Target, uroporphyrin-III c-methyltransferase from Alphaproteobacteria (possibly one domain of it): MHSPISIGRVYEPSSPDDGLRVLVDRLWPRGLSKNEAAVDLWPKDITPSSELRKLYHSGSMSWDDFYKAYQRELNAADDALQAFEQTVSGRCLRLLTAAKNLERNHAVVLREVLLRRARG

Starting binder, a nanobody numbered sequentially along its chain: QVQLVESGGGLVQAGGSLRLSCVVSGSTAGYYLAGWYRQAPGKQRELVAAILRNGGTDYVDSVKGRFTISKDNAKKTVYLQMNSLKPEDTADYFCNLLKNFSSLEVVWGQGTQVTVSS

In silico complex, binder last:
């Protein structure tokens, strides 16, 4: 049975139902200590590259182009994804981000990739 | 470097109990996220139990109410108490620690075999 993957803001309080709390931003969230954030894992190697993040935040790139570009980065990062998958195997995950838009952000893309890889 | 040594495995009849130990040696720097996994022949390694950052615990459904994970910080030991053992619990049992959360450094032990007879 596949473990659920949820998405939330890193600034929101943790819940016992979160499982492993995984920060998926490349940069640490402003104004939070490690203790306050209650982050269990910070797998920088599977977050969007600094170049891609800057392009998207500058307004130079549409959501659809970002979505495709980040998917391409993840497809090229198989070793990093396998290491992450082995570390978290069998556990519920909550992907955390400082992004305010929880419907259109990189955590949504990562969740879709992880779920697709878990099905085979 | 950090090393993990599991012990406490063996042959036991169905319905019996075993307590597995995972002794941690090496640096105590940083913090560790401990887990017990198992691997049956021909199958992938699967999570059995884990200790969360806040001290809470998580278990795979098939062992809930039968297995208990705990730790003793003074002895640097992580335990798995296994009660009401079933033949399907037969596997190599491994403990792990997450040493560095940003680089996903995971340390594994060599494992201890648990065999549950009929």
């Amino acid at each position: 049975m596949h473990s659920p993957i949820s998405i939330g803001r890193v600034y929101e309080p943790s819940s016992p139902d979160d499982g492993l709390r995984v920060l998926v931003d490349r940069l640490w969230p402003r104004g939070l200590s490690k203790n306050e954030a209650a982050v269990d894992l910070w797998p920088k190697d599977i977050t969007p590259s600094s170049e891609l993040r800057k392009l998207y935040h500058s307004g130079s790139m549409s959501w659809d182009d970002f979505y495709k570009a980040y998917q391409r980065e993840l497809n090229a990062a198989d070793d990093a994804l396998q290491a992450f998958e082995q570390t978290v195997s069998g556990r519920c995950l909550r992907l955390l981000t400082a992004a305010k838009n929880l419907e259109r952000n990189h955590a949504v893309v990562l969740r879709e990739v992880l779920l697709r890889r878990a099905r085979g | 470097q950090v090393q993990l040594v599991e012990s406490g495995g063996g042959l036991v009849q169905a319905g019996g109990s075993l307590r597995l130990s995972c002794v941690v040696s090496g640096s105590t720097a940083g913090y560790y996220l401990a887990g017990w996994y198992r691997q049956a022949p021909g199958k992938q390694r699967e999570l059995v139990a884990a200790i969360l950052r806040n001290g809470g615990t998580d278990y795979v459904d098939s062992v809930k109410g039968r297995f208990t994970i705990s730790k003793d910080n003074a002895k640097k030991t992580v335990y798995l108490q296994m009660n009401s053992l079933k033949p399907e619990d037969t596997a190599d049992y491994f403990c792990n620690l997450l040493k560095n959360f940003s680089s996903l450094e995971v340390v594994w032990g060599q494992g201890t075999q648990v065999t549950v007879s009929s």

The site spans the target's strand residue L41 neighbours, loop residues W28, K34, A38 to P43 and R91, and helical residues F84 and T87. The binder meets it with CDR3 residues L98, F101, L104 and V106, CDR2 residue R53 and framework residue L47. All structures and outcomes here are a model's predictions, unverified by experiment. Each mutant is made from, and compared with, the best binder so far, called the template.

Consider L52I in the binder's CDR2, where leucine only grazes the target's R91. Is it predicted to raise, lower or preserve binding?

Result: Lower it. The model cannot place this mutant reliably. So light a contact does not explain the loss, though branching next to the backbone may disturb the loop.

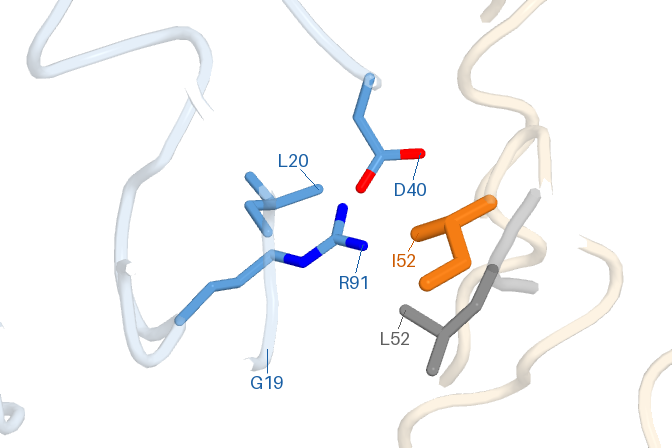
L52I near the target's G19, L20, D40 and R91, with the old side chain gray, the new one orange and target residues blue. Dashes in these pictures mark polar contacts in a single prediction; a bond that most other predictions lack is treated as absent in the text.

Is F101K predicted to bind better than the template, worse or the same? This CDR3 phenylalanine rests against the target's W28, K34, V39 and W42.

Result: Far worse, with no dependable binding arrangement. Lysine probably cannot replace the ring's broad, flat contact with this partly aromatic patch.

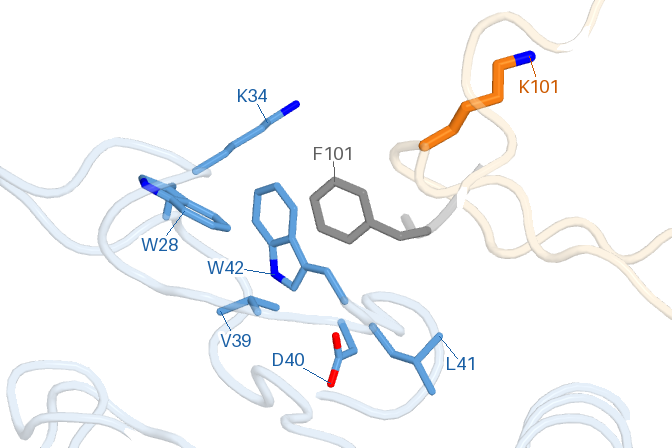
F101K laid onto the earlier design's pose, beside the target's W28, K34, V39 and W42.

What about Y31N, at a CDR1 tyrosine that makes no lasting contact with the target? Is it worth making?

Result: Not for binding; little change is expected, and the template stays. Asparagine also stays clear of the target, which likely explains the tolerance. Elsewhere, the binder's L33 and L52 reach the target's L20 and the backbone of R53 hydrogen-bonds to the target's D40, while F101 loses the target's K34.

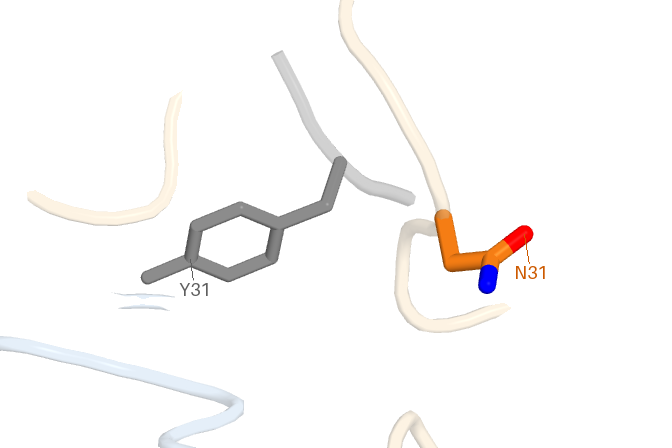
Y31N, with the old binder laid onto the new pose and no target residue close enough to draw.

Consider L52S, L98M and F101V together. L52 brushes the target's R91, L98 lies against its L41 and T87, and F101 covers its W28 patch. Does predicted binding rise, fall or hold?

Result: It falls sharply, and the binder's position becomes uncertain. Serine and valine both remove nonpolar bulk, a plausible cause, but no single mutation can be blamed.

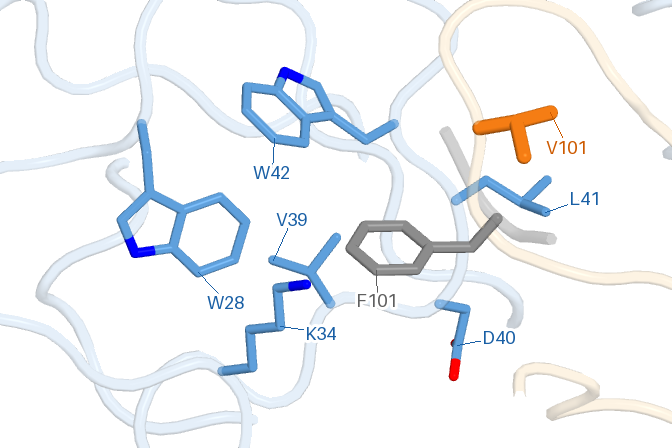
F101V laid onto the earlier design's pose, near the target's W28, K34, V39 and W42.

Is the CDR3 mutant F101Y, S102E, L104T expected to bind better, worse or the same? F101 occupies the W28 patch, S102 skims the target's W42, and L104 sits on its L41, P43 and F84.

Result: Worse, and the model settles on no clear complex. All three mutations add polarity beside largely nonpolar surface, which may be costly, but their effects cannot be separated.

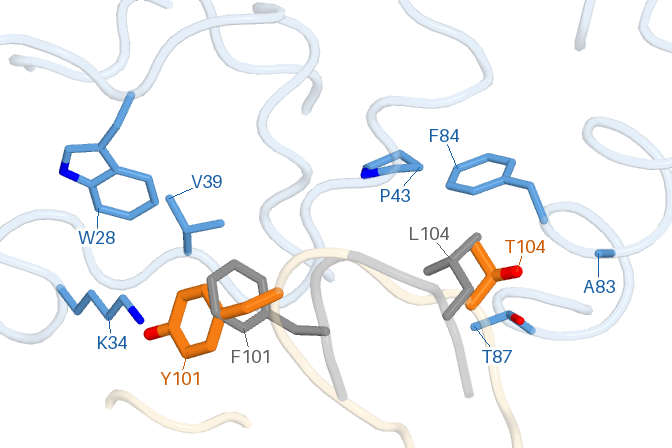
F101Y and L104T with the target's W28, K34, V39, P43 and F84.

Is L104I worthwhile on its own? The leucine nestles among the target's L41, P43 and F84.

Result: Probably not; binding is predicted to fall steeply, with no trustworthy placement. Isoleucine is as large and as hydrophobic as leucine, so this spot seems to depend on shape too.

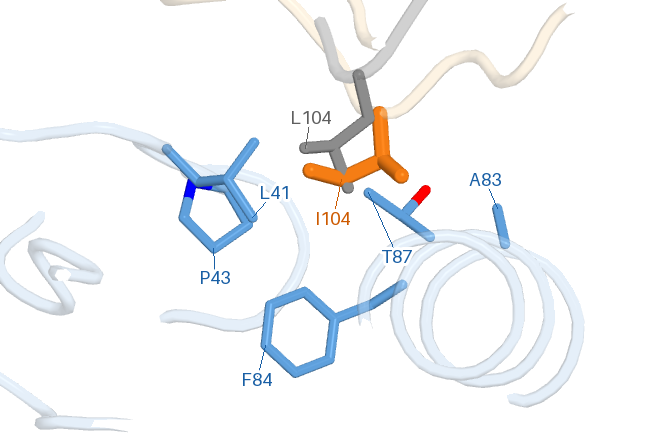
L104I beside the target's L41, P43, F84 and T87.

Consider A50K, R53I and S102I. A50 and S102 lightly touch the target's R91 and W42, respectively, while R53 lies along its A38 and D40 and hydrogen-bonds to its V39 backbone. Do they raise, lower or preserve predicted binding?

Result: They lower it greatly, leaving the docking unresolved. Isoleucine cannot make the arginine side chain's hydrogen bonds, and K50 could repel the target's R91, but neither idea is tested alone.

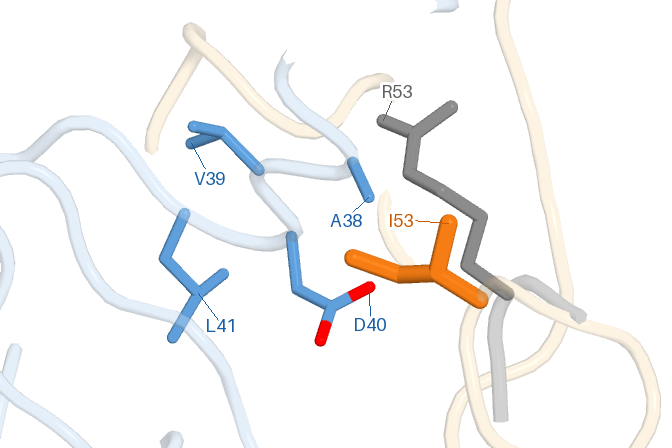
R53I laid onto the earlier design's pose, near the target's A38, V39 and D40.

Is L104R predicted to be a better binder, a worse one or the same? It replaces the leucine that meets the target's L41, P43 and F84.

Result: Worse. No reliable complex emerges. A long, charged side chain probably fits poorly on this hydrophobic surface, where leucine remains preferred.

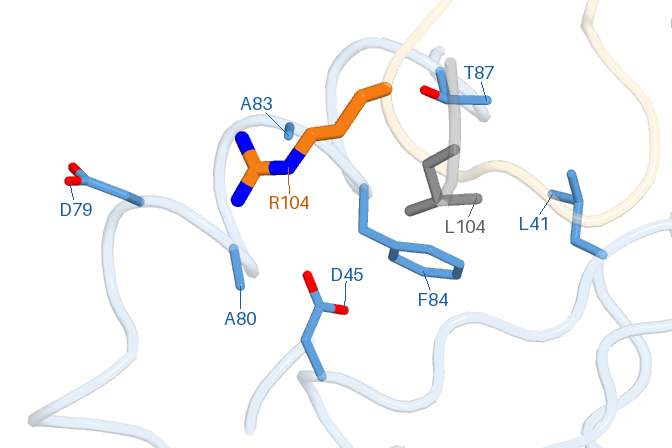
L104R with the target's L41, D45, D79, F84 and T87.

How about R53S, L98I and F101E? The original residues contact the target at A38 to D40, at L41 and T87, and around W28, respectively. Worth it?

Result: Probably not; a large drop in binding is predicted, and the binder finds no definite position. Changing these contact residues at once may remove too much of the interface, with each one's share unknown.

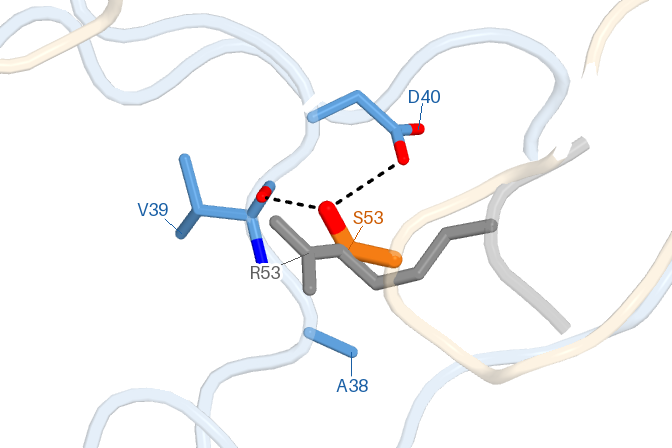
R53S next to the target's A38, V39 and D40.

Consider F101W, S102W and L104I, where the template touches the target's W28 patch, the edge of W42 and the surface around F84. Does computed binding go up, go down or stay put?

Result: It goes far down, and the pose is in doubt. L104I alone already brings a large predicted loss, so this says little about either tryptophan.

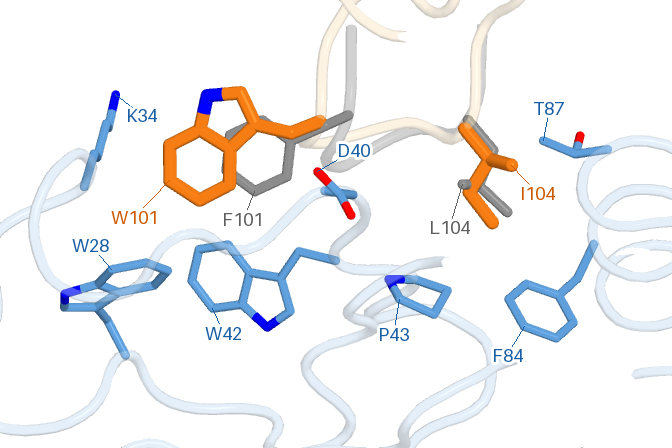
F101W and L104I with the target's W28, K34, W42, P43 and F84.

Is N54R expected to bind better, worse or the same? This CDR2 asparagine has no consistent contact with the target.

Result: Better, and it becomes the template. R54 forms a salt bridge with the target's D40, hydrogen-bonds to its G19 backbone and lies against its R21 and A38. Arginine's reach probably provides enough new contact to outweigh the nearby positive charge of R21.

Elsewhere, the binder's L33 meets the target's R91, L52 meets its D40, and S102 hydrogen-bonds to its W42 backbone. The binder's V106 leaves the target's T87.

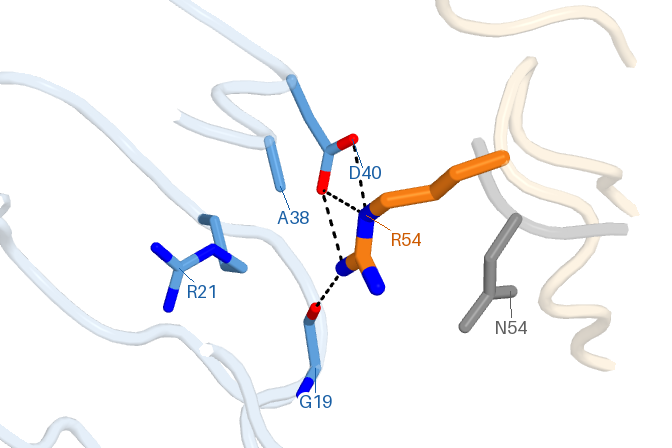
N54R among the target's G19, R21, A38 and D40.

Would S102V be worthwhile, now that the serine hydrogen-bonds to the target's W42 backbone?

Result: Not for binding, which is expected to stay about level, so the template keeps serine. Valine leans on the target's W42 and K44, and the binder's L33 loses the target's R91. Nonpolar contact apparently makes up for the missing hydrogen bond.

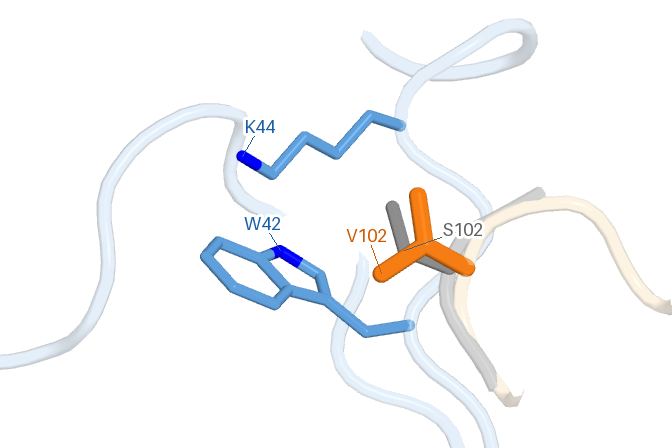
S102V beside the target's W42 and K44.

Consider A50Q, D58Q and S102M. In CDR2, A50 grazes the target's R91 and D58 presses against it, while S102 bonds to the target's W42 backbone. Is binding predicted to rise, fall or hold?

Result: To fall. Q50 contacts and hydrogen-bonds to the target's R91, Q58 only brushes its C92, and M102 rests on its W42. The binder's L104 gains the target's L41, while L52 loses its D40. Removing a negative charge beside R91 may outweigh the new contacts, though D58Q is not tested alone.

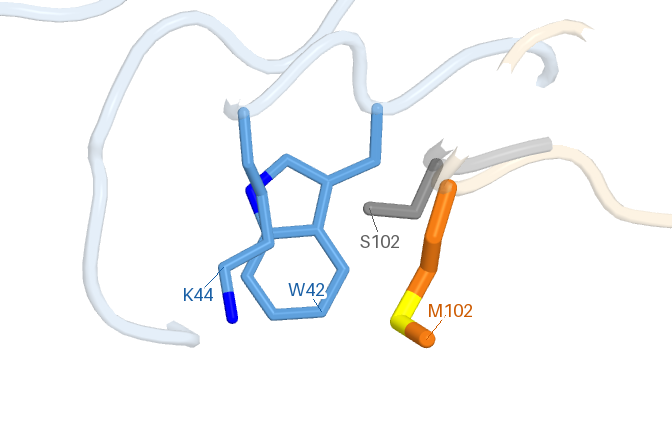
S102M near the target's W42 and K44.

Is G56R predicted to bind better than the template, worse or the same? This CDR2 glycine has no regular contact with the target.

Result: Far worse, with no convincing placement. The contacts offer no explanation, but a third arginine alongside the binder's R53 and R54 may concentrate too much bulk and positive charge in one loop.

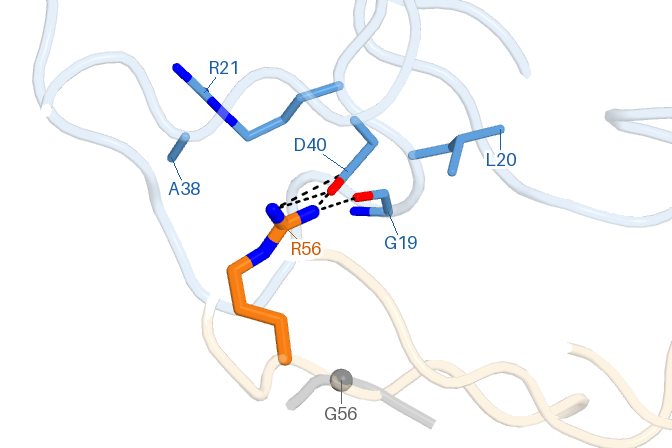
G56R with the target's G19, L20, R21, A38 and D40.

What about S102G, at the serine that hydrogen-bonds to the target's W42 backbone? Worth making?

Result: Probably not; predicted binding drops sharply and the complex is poorly defined. Glycine supplies neither serine's hydroxyl nor valine's nonpolar surface, and it may also make CDR3 too flexible.

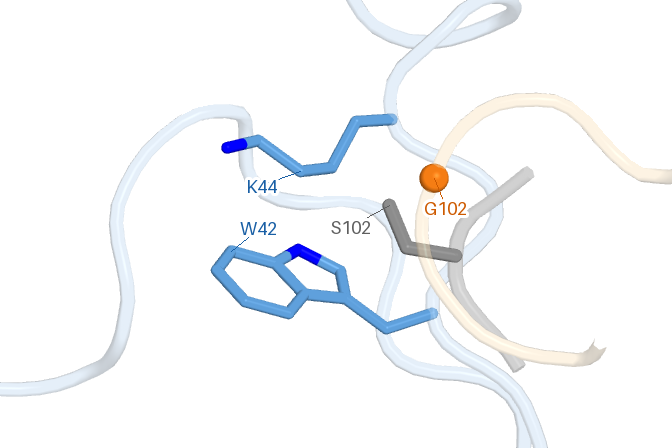
S102G beside the target's W42 and K44.

Consider F101R. In the current template, the phenylalanine contacts the target's W28, K34, D40, L41 and W42, and shares a backbone-to-backbone hydrogen bond with W42. Does the mutation raise, lower or preserve predicted binding?

Result: It raises it, and this mutant becomes the template. R101 keeps that backbone bond, lies against the target's W28 and D40, and adds hydrogen bonds to its K34 and V39 backbones. Arginine's flat guanidinium group can probably stand in for a ring while donating hydrogen bonds. The predicted loss with lysine suggests that charge alone is not enough, although that mutant lacks N54R.

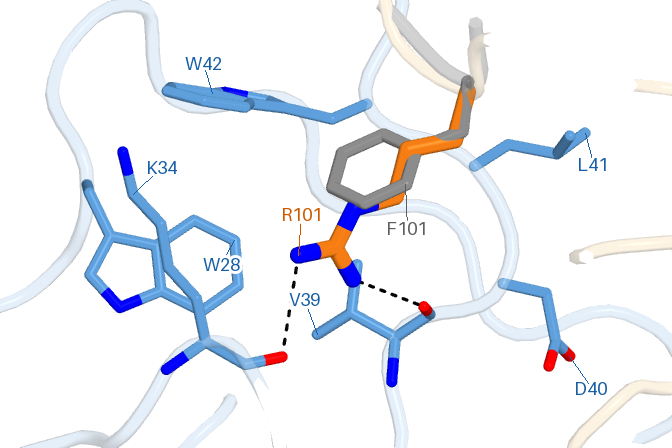
F101R among the target's W28, K34, V39, D40 and W42.

Is the R53T, G56R, S102V mutant expected to bind better, worse or the same? In this template, neither R53 nor G56 holds a stable target contact, and S102 bonds to the target's W42 backbone.

Result: Far better, and all three mutations enter the template. T53 sits against the target's D40, hydrogen-bonding to it through both side chain and backbone. R56 forms a salt bridge with D40, bonds to the target's G19 backbone and lies along its R21 despite their like charges. V102 contacts the target's W42 and K44.

The binder's R54 gives up the G19 bond, moving against the target's E36 and A37 and bonding to the E36 backbone. The binder's L33 and L52 lose the target's R91 and D40, respectively.

On the preceding template, S102V alone is about neutral and G56R alone brings a large predicted loss. Shrinking residue 53 may therefore make room for R56 and ease charge crowding. However, R53T is not isolated and F101R is now present, so no one mutation earns the credit.

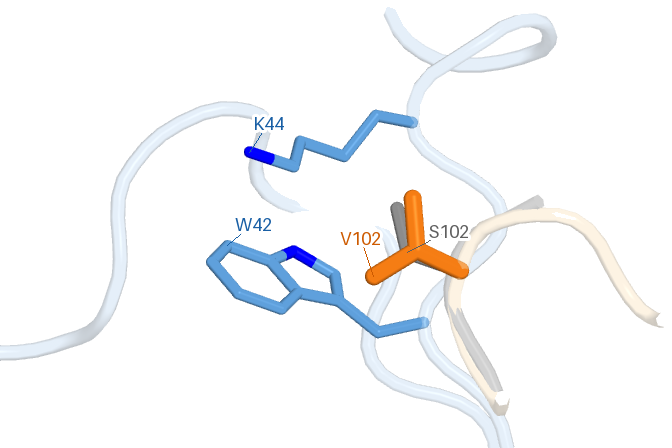
S102V with the target's W42 and K44.

Is L52N worthwhile? The leucine now makes only glancing contact with the target's G19, L20, D40 and R91.

Result: Probably not; a large loss of binding is predicted. N52 hydrogen-bonds to the target's D40, but the binder's T53 loses its bonds to D40, and R54 loses its bond to the target's E36 backbone. Asparagine may compete with T53. Since isoleucine also fares worse, leucine's shape may help to position the loop.

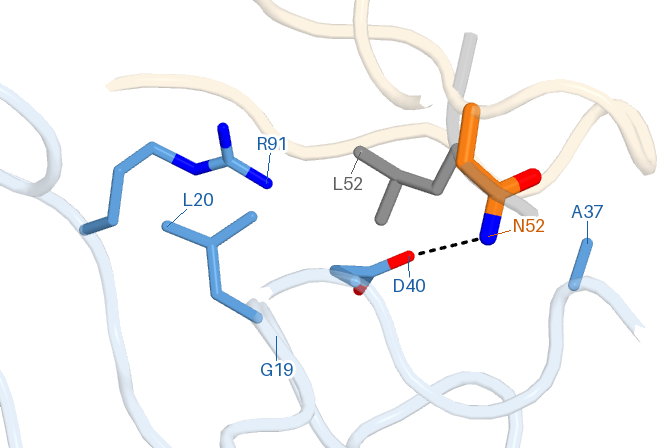
L52N near the target's G19, L20, A37, D40 and R91.

The best design overall carries R53T, N54R, G56R, F101R and S102V. It has a confidently modelled interface and is predicted to bind far better than the starting nanobody.

Final binder: QVQLVESGGGLVQAGGSLRLSCVVSGSTAGYYLAGWYRQAPGKQRELVAAILTRGRTDYVDSVKGRFTISKDNAKKTVYLQMNSLKPEDTADYFCNLLKNRVSLEVVWGQGTQVTVSS

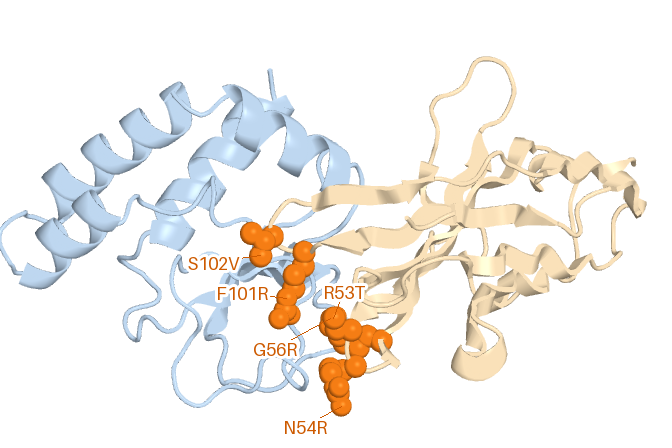
The whole final complex, with the target pale blue, the binder pale orange and the side chains that differ from the start as orange spheres.

For this target, the predictions favor a CDR2 organized around the target's D40. That means a small hydrogen-bonding threonine at binder position 53, paired with arginine at 56 for a salt bridge, and arginine at 54 reaching the target's E36 to A38. An aspartate at binder position 58 complements the target's R91.

In CDR3, they favor arginine at 101, lying on the target's W28 and bonding to exposed backbone. Position 102 accepts serine or valine beside the target's W42. Leucines at 98 and 104 cover the target's L41, with L104 also reaching F84.

The predictions argue against replacing the binder's L52 or L104, even with isoleucine, and against lysine at 101, glycine at 102, or arginine at 56 while R53 and R54 are both present.